# Designing a minibinder against a DUF905 domain

How can a small helical protein cover exposed aromatic side chains while also satisfying the charged groups around them? That is the problem posed by this site on a DUF905 domain-containing protein from Gammaproteobacteria, where strands bearing tryptophan and phenylalanine lie beside acidic and basic residues in loops and a helix.

Target sequence: MNEARAVLPDDTFTREQAEAVAAQYTNVVTEEGQGAHFRLVLLHEGFMTWWAWNFEQGSRGEINHAIKRYGIRKSQ

Starting binder, 82 residues: SPERAERIERFMIEVIEDEQEDIREILEASGGSPAAKAQVYRRIDKISELVLNVTRRPPSPELKKVYGRFMRRAEEELERYQ

Backbone model:
Amino acid sequence: MNEARAVLPDDTFTREQAEAVAAQYTNVVTEEGQGAHFRLVLLHEGFMTWWAWNFEQGSRGEINHAIKRYGIRKSQ
Amino acid sequence: SPERAERIERFMIEVIEDEQEDIREILEASGGSPAAKAQVYRRIDKISELVLNVTRRPPSPELKKVYGRFMRRAEEELERYQ
């Protein structure tokens, strides 16, 4: 049977989603990991204060919430 | 600079306090489901990593206090749904 159904819900994110988000905020960047892994990082004065790997369960909801609360939108 | 470190710590305290509320809400909404508990443990690990990696300086007494309270309350919340 499909073991993917026993894995946590589909609230991960794609590179396209991460890059689209990072482009909107001065304090949000994408960082490459090993292999195909990457993460979205929330910065505060250059310091990483939250992160979410593309493969982590719940990562999209967690990082979206953090960005809504702490993100600094780019001007104009 | 000492002023920048203080601002970073103040921001971290804000994050920790928000996280405590988020954890409580996650567990309440799910009734403590295994998936929700797994998410909560991951968030606790991230908070611990954040505190341990603050600017290569020991955390201030205030940050230690906030972190200690967070860990105690997070454990209490998880036990509520055992």

Everything said here about structure and binding comes from computational prediction, not measurement. Each variant mutates the binder and is compared with the reference, the best design up to that point.

## 1. M12Q and K46L

Problem: What happens with glutamine at position 12 in helix 1 and leucine at 46 in helix 2?

Solution: Computed binding goes down, and the variant has no reliable placement. In the reference, Met12 rests against target Phe47. Lys46 lies against target Trp50 and Trp51, hydrogen-bonds to the Trp51 backbone and forms salt bridges with Glu56 and Glu62. Glutamine is less hydrophobic than methionine and leucine lacks lysine's amine, so either could be responsible.

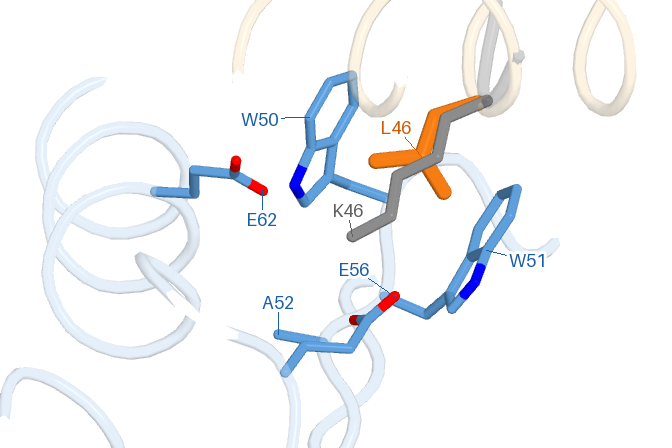
K46L, overlaid on the earlier pose near target Trp50, Trp51, Glu56 and Glu62, with the old side chain gray, the new one orange and target residues blue. Each close-up shows one of several predicted models, with close polar atoms joined by dashes; only those that persist from model to model count as bonds in the text.

## 2. F11L

Problem: Can leucine replace phenylalanine in helix 1?

Solution: Here F11L is predicted to be harmful, leaving the binding mode uncertain. Phe11 touches target His44, Thr49 and Tyr70. The smaller leucine may cover too little surface for this particular design, though there is no dependable pose to check.

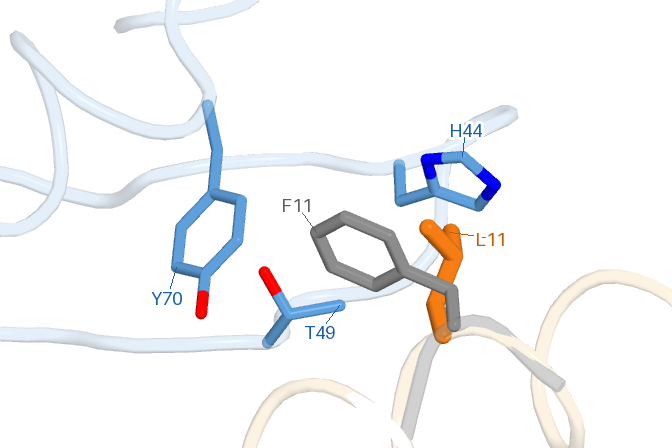
F11L, overlaid on the earlier pose beside target His44, Thr49 and Tyr70.

## 3. T55Y

Problem: What does tyrosine do in the loop after helix 2?

Solution: Predicted binding is greatly improved, and this variant becomes the reference. Tyr55 meets target Phe47, as threonine did, while neighboring binder Val54 gains contact with target Met48 and Trp51. The larger ring may help seat this end of the helix against the strands.

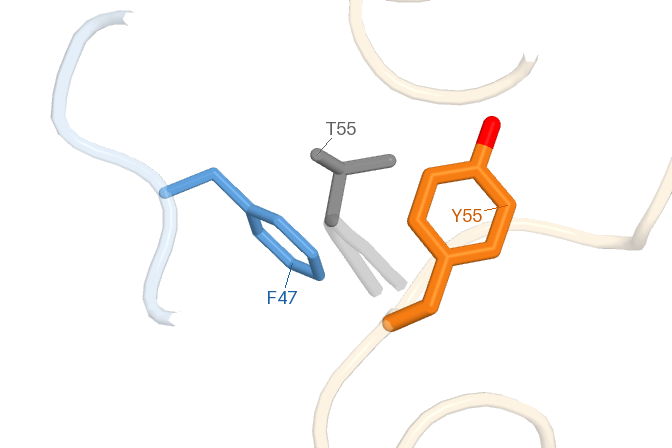
T55Y beside target Phe47, with the old binder overlaid on the new pose.

## 4. E14R

Problem: Does reversing a charge in helix 1 matter?

Solution: Predicted binding is essentially unchanged, so the reference stays. Glu14 only grazes target Tyr70, whereas arginine lies against it, but the added contact brings no clear benefit.

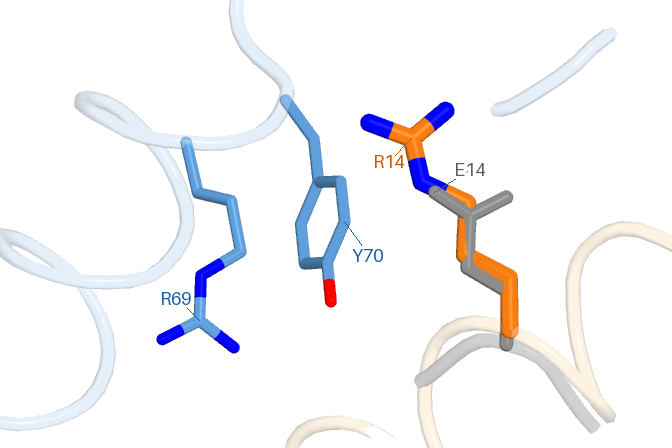
E14R near target Arg69 and Tyr70.

## 5. E19Q

Problem: What if Glu19 in helix 1 becomes a neutral amide?

Solution: Computed binding goes up, and E19Q is carried forward. Both side chains lie against target Trp50, where an amide is probably cheaper to shield from water than a carboxylate. Salt bridges also appear from binder Arg42 to target Glu56 and from binder Lys46 to target Glu62. Binder Asp22 loses its hydrogen bond to target His65, and Val54 leaves target Trp51.

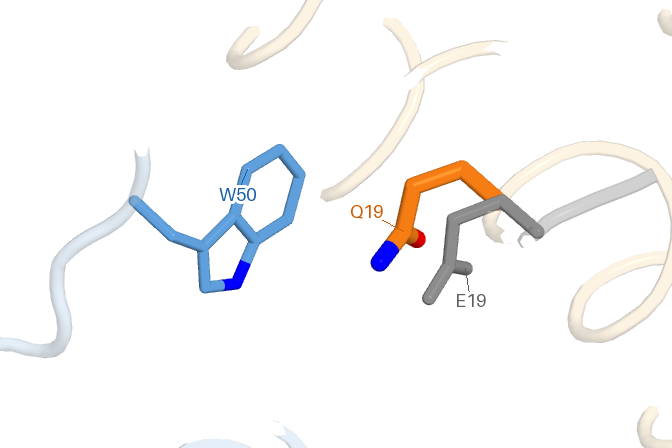
E19Q beside target Trp50.

## 6. D18E and E49D

Problem: How does lengthening an acid in helix 1 while shortening one in helix 2 fare?

Solution: The variant scores below the reference. Glu18 keeps the aspartate's salt bridge with target Arg69 but loses its hydrogen bond to Tyr70. Asp49 still touches target Trp51, with less side chain to offer the ring. Either change could account for the drop.

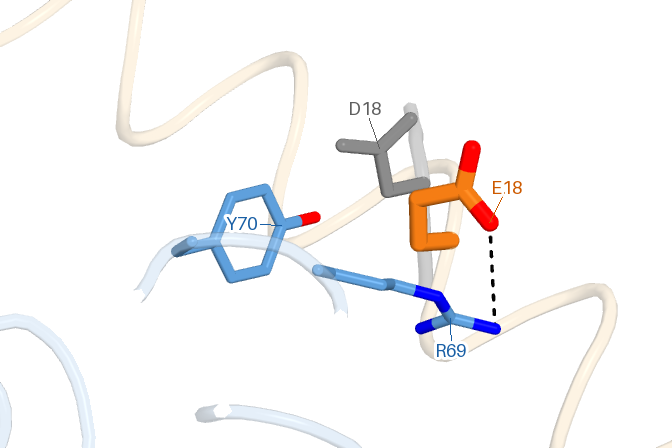
D18E near target Arg69 and Tyr70.

## 7. R42Y and K46R

Problem: What follows from tyrosine at 42 and arginine at 46 in helix 2?

Solution: Predicted binding is weaker. Arg42 forms salt bridges with target Glu56 and Glu62 and a hydrogen bond to the Gln57 backbone; tyrosine merely rests against Ser59 and Glu62. Arg46 retains target Trp50, Trp51 and Glu56, but loses Glu62 and the Trp51 backbone bond. The thinner polar network is a plausible cause, though the two mutations cannot be separated.

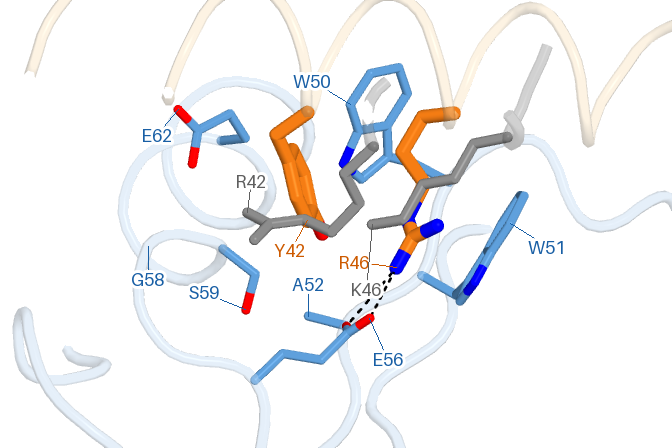
R42Y and K46R among target Trp50, Trp51, Glu56, Ser59 and Glu62.

## 8. P34E

Problem: Does exchanging proline for glutamate early in helix 2 have an effect?

Solution: P34E is predicted to be harmless but no help, and is not kept. Neither residue makes lasting contact with the target, which fits the lack of change.

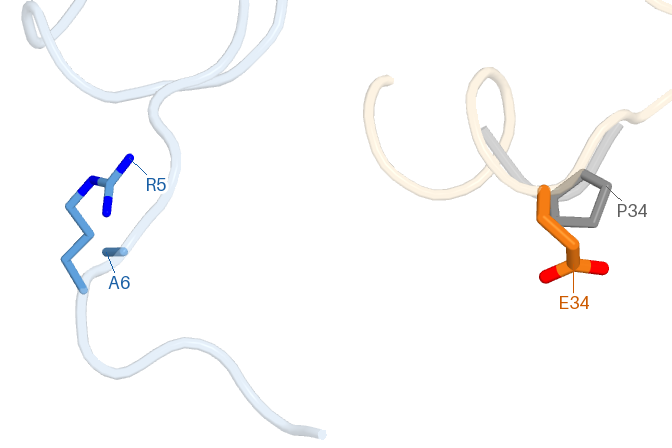
P34E with target Arg5 and Ala6.

## 9. D22E and R42H

Problem: What comes of a longer acid at 22 in helix 1 and histidine at 42 in helix 2?

Solution: The variant scores about level with the reference, which stays. Position 22 trades its salt bridge with target Arg69 for contact with His65. His42 hydrogen-bonds to target Glu56 and Glu62 in place of arginine's salt bridges, and binder Asp18 switches its hydrogen bond from target Tyr70 to His65. The new interactions may offset the lost ones.

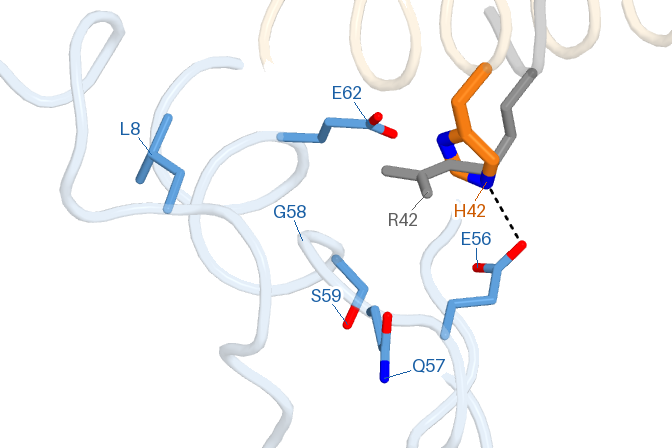
R42H near target Glu56, Gln57 and Glu62.

## 10. K46M

Problem: Can methionine stand in for lysine in helix 2?

Solution: Computed binding goes down sharply, and no convincing complex emerges. Methionine is similarly long and flexible, and could in principle lie along target Trp50 and Trp51. It cannot, however, donate a hydrogen bond to the Trp51 backbone or pair with Glu56 and Glu62, which points to the importance of lysine's charged amine.

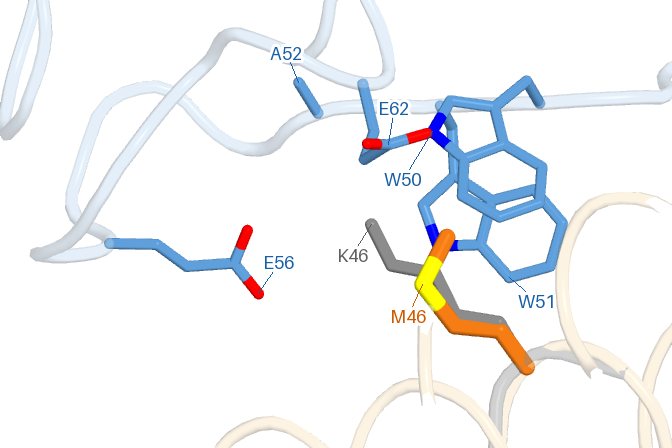
K46M near target Trp50, Trp51, Glu56 and Glu62.

## 11. D22G

Problem: What if position 22 in helix 1 has no side chain?

Solution: Predicted binding is much weaker. The salt bridge to target Arg69 disappears, binder Arg42 lets go of target Glu56, and binder Asp18 again swaps target Tyr70 for His65. Variant 9 tolerates losing that Arg69 bridge, so it is probably not the whole explanation. Glycine offers no substitute contact and may also destabilize the helix.

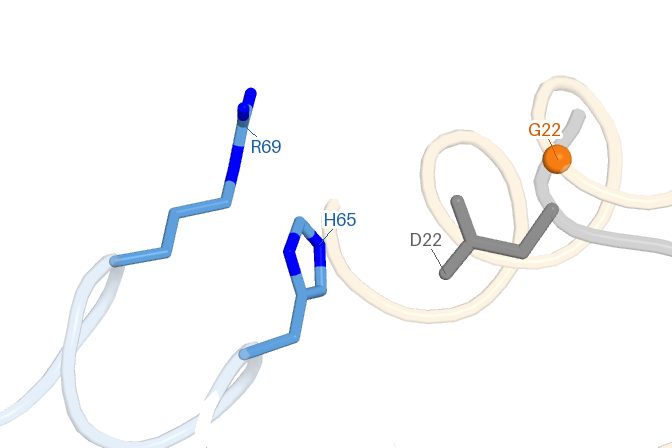
D22G near target His65 and Arg69.

## 12. Y55H

Problem: How does a smaller ring do at loop position 55?

Solution: Predicted binding is about unchanged, and tyrosine is retained. Histidine scarcely reaches target Phe47, and binder Arg7 and Val54 lose their packing with target Glu45 and Met48, respectively. Meanwhile, binder Arg43 and Leu50 gain contact with target Trp50, perhaps compensating. Close contact between this ring and Phe47 thus seems dispensable.

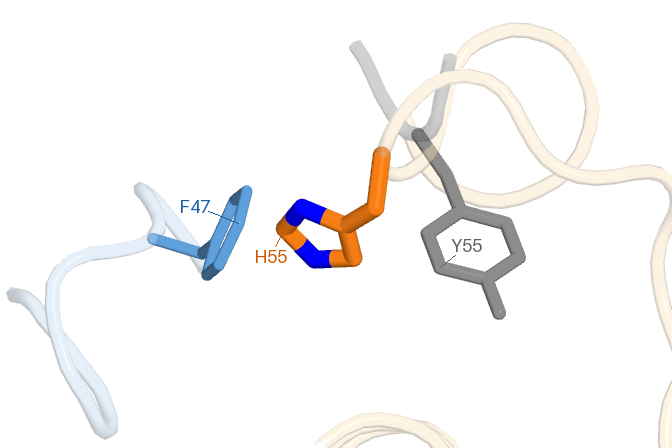
Y55H beside target Phe47.

## 13. F11L and E14R

Problem: What do these two helix 1 mutations do together in the present reference?

Solution: Predicted binding is stronger, and both are carried forward. Leu11 keeps target His44 and Thr49 but gives up Tyr70. Arg14 now lies against Tyr70 and hydrogen-bonds to the target's Arg69 backbone. Elsewhere, binder Lys46 loses its bridge to target Glu56.

Arginine may cover the surface that phenylalanine vacates. The reference has also changed since each mutation was tried alone, however, so neither cooperation nor individual credit is established.

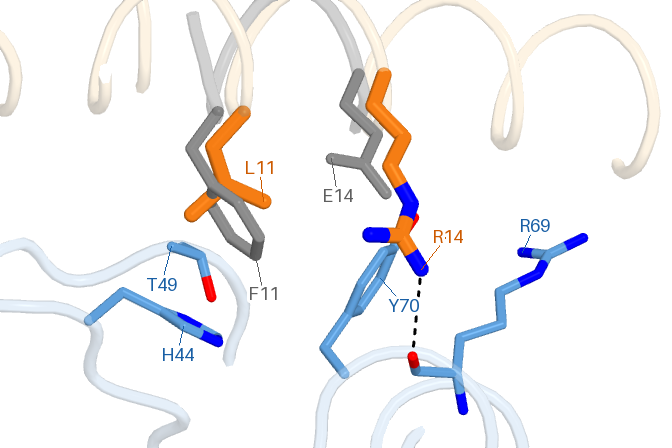
F11L and E14R beside target His44, Thr49, Arg69 and Tyr70.

## 14. R43K and E49L

Problem: How do lysine at 43 and leucine at 49 fare in helix 2?

Solution: Predicted binding is reduced. Lys43 forms a salt bridge with target Glu62, which arginine only touches, and Leu49 meets target Trp51 as glutamate does. Binder Lys46 regains target Glu56, but Arg42 loses its bridges to both acids and Val54 leaves target Met48. These losses may outweigh the gains, with neither mutation singled out.

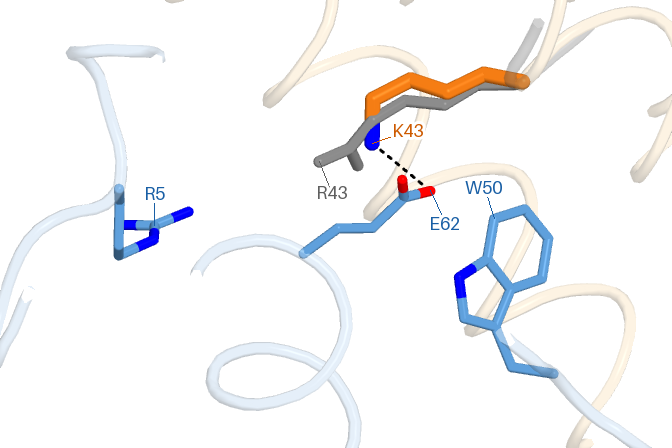
R43K near target Trp50 and Glu62.

## 15. K46I

Problem: Does a branched hydrophobic residue suit position 46 in helix 2?

Solution: The variant scores far below the reference and has no trustworthy pose. Isoleucine could offer hydrophobic surface to target Trp50 and Trp51, but cannot replace lysine's bonds to the Trp51 backbone and Glu62. As with methionine, the missing amine is a likely cause.

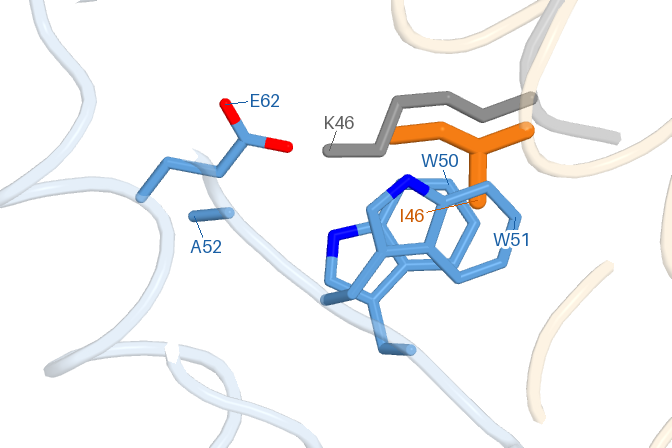
K46I, overlaid on the earlier pose near target Trp50, Trp51 and Glu62.

## 16. L11I

Problem: Does moving the side-chain branch at position 11 in helix 1 matter?

Solution: L11I is predicted to be neutral, so leucine stays. Isoleucine keeps target His44 and Thr49 and adds Tyr70, while binder Arg4 stops resting against target Glu45. Either aliphatic shape appears to fit this design.

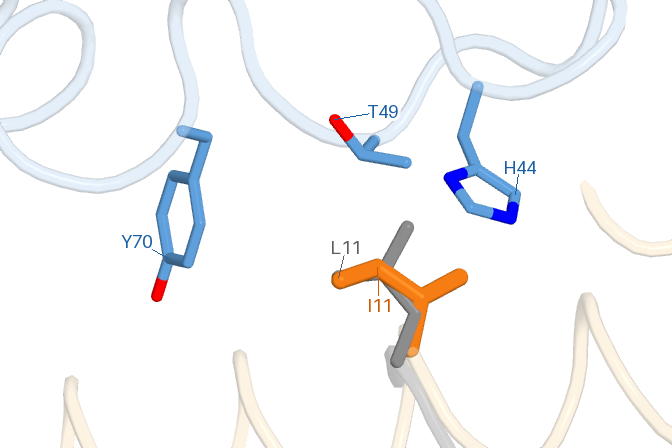
L11I beside target His44, Thr49 and Tyr70.

## 17. K46G

Problem: What happens with glycine at position 46 in helix 2?

Solution: Computed binding goes down steeply, with no dependable placement on the target. Glycine removes both the chain that lies against target Trp50 and Trp51 and the amine that binds the Trp51 backbone and Glu62. It may loosen the helix as well.

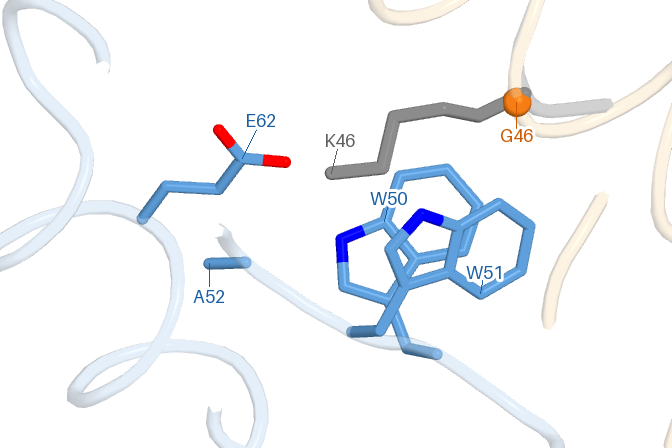
K46G, overlaid on the earlier pose near target Trp50, Trp51 and Glu62.

## What this target wants from a binder

The best design is variant 13, carrying F11L, E14R, E19Q and T55Y. Its predicted binding is much stronger than that of the start, and its interface is modelled with confidence.

Final sequence: SPERAERIERLMIRVIEDQQEDIREILEASGGSPAAKAQVYRRIDKISELVLNVYRRPPSPELKKVYGRFMRRAEEELERYQ

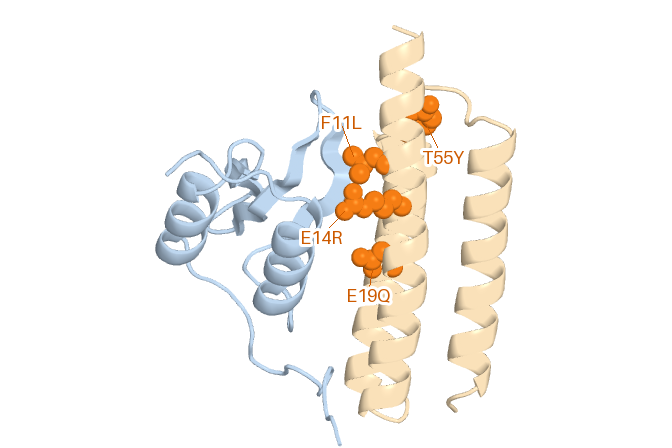
The final complex, with the target pale blue, the binder pale orange and side chains that differ from the start as orange spheres.

The predictions most clearly favor lysine at binder position 46, whose chain lies against target Trp50 and Trp51 while its amine reaches the Trp51 backbone and Glu62. Beside it, they favor a hydrogen-bond donor at 42, such as arginine, facing target Glu56 and Glu62.

Binder Ile8, Met12, Leu50 and Val54 give target Phe47 a hydrophobic surround, though none is tested alone. At nearby position 55, tyrosine is favored over threonine, and histidine does about as well.

Along helix 1, the models prefer neutral glutamine at 19 against target Trp50, and retain acids at 18 and 22 near target Arg69. Leucine or isoleucine suits position 11 when Arg14 is present to cover target Tyr70.

The predictions argue against hydrophobic replacements for Lys46, glycine at 22 or 46, and the pairs D18E with E49D, R42Y with K46R, and R43K with E49L. They favor covering the target's aromatic rings while keeping partners for the polar groups beside them.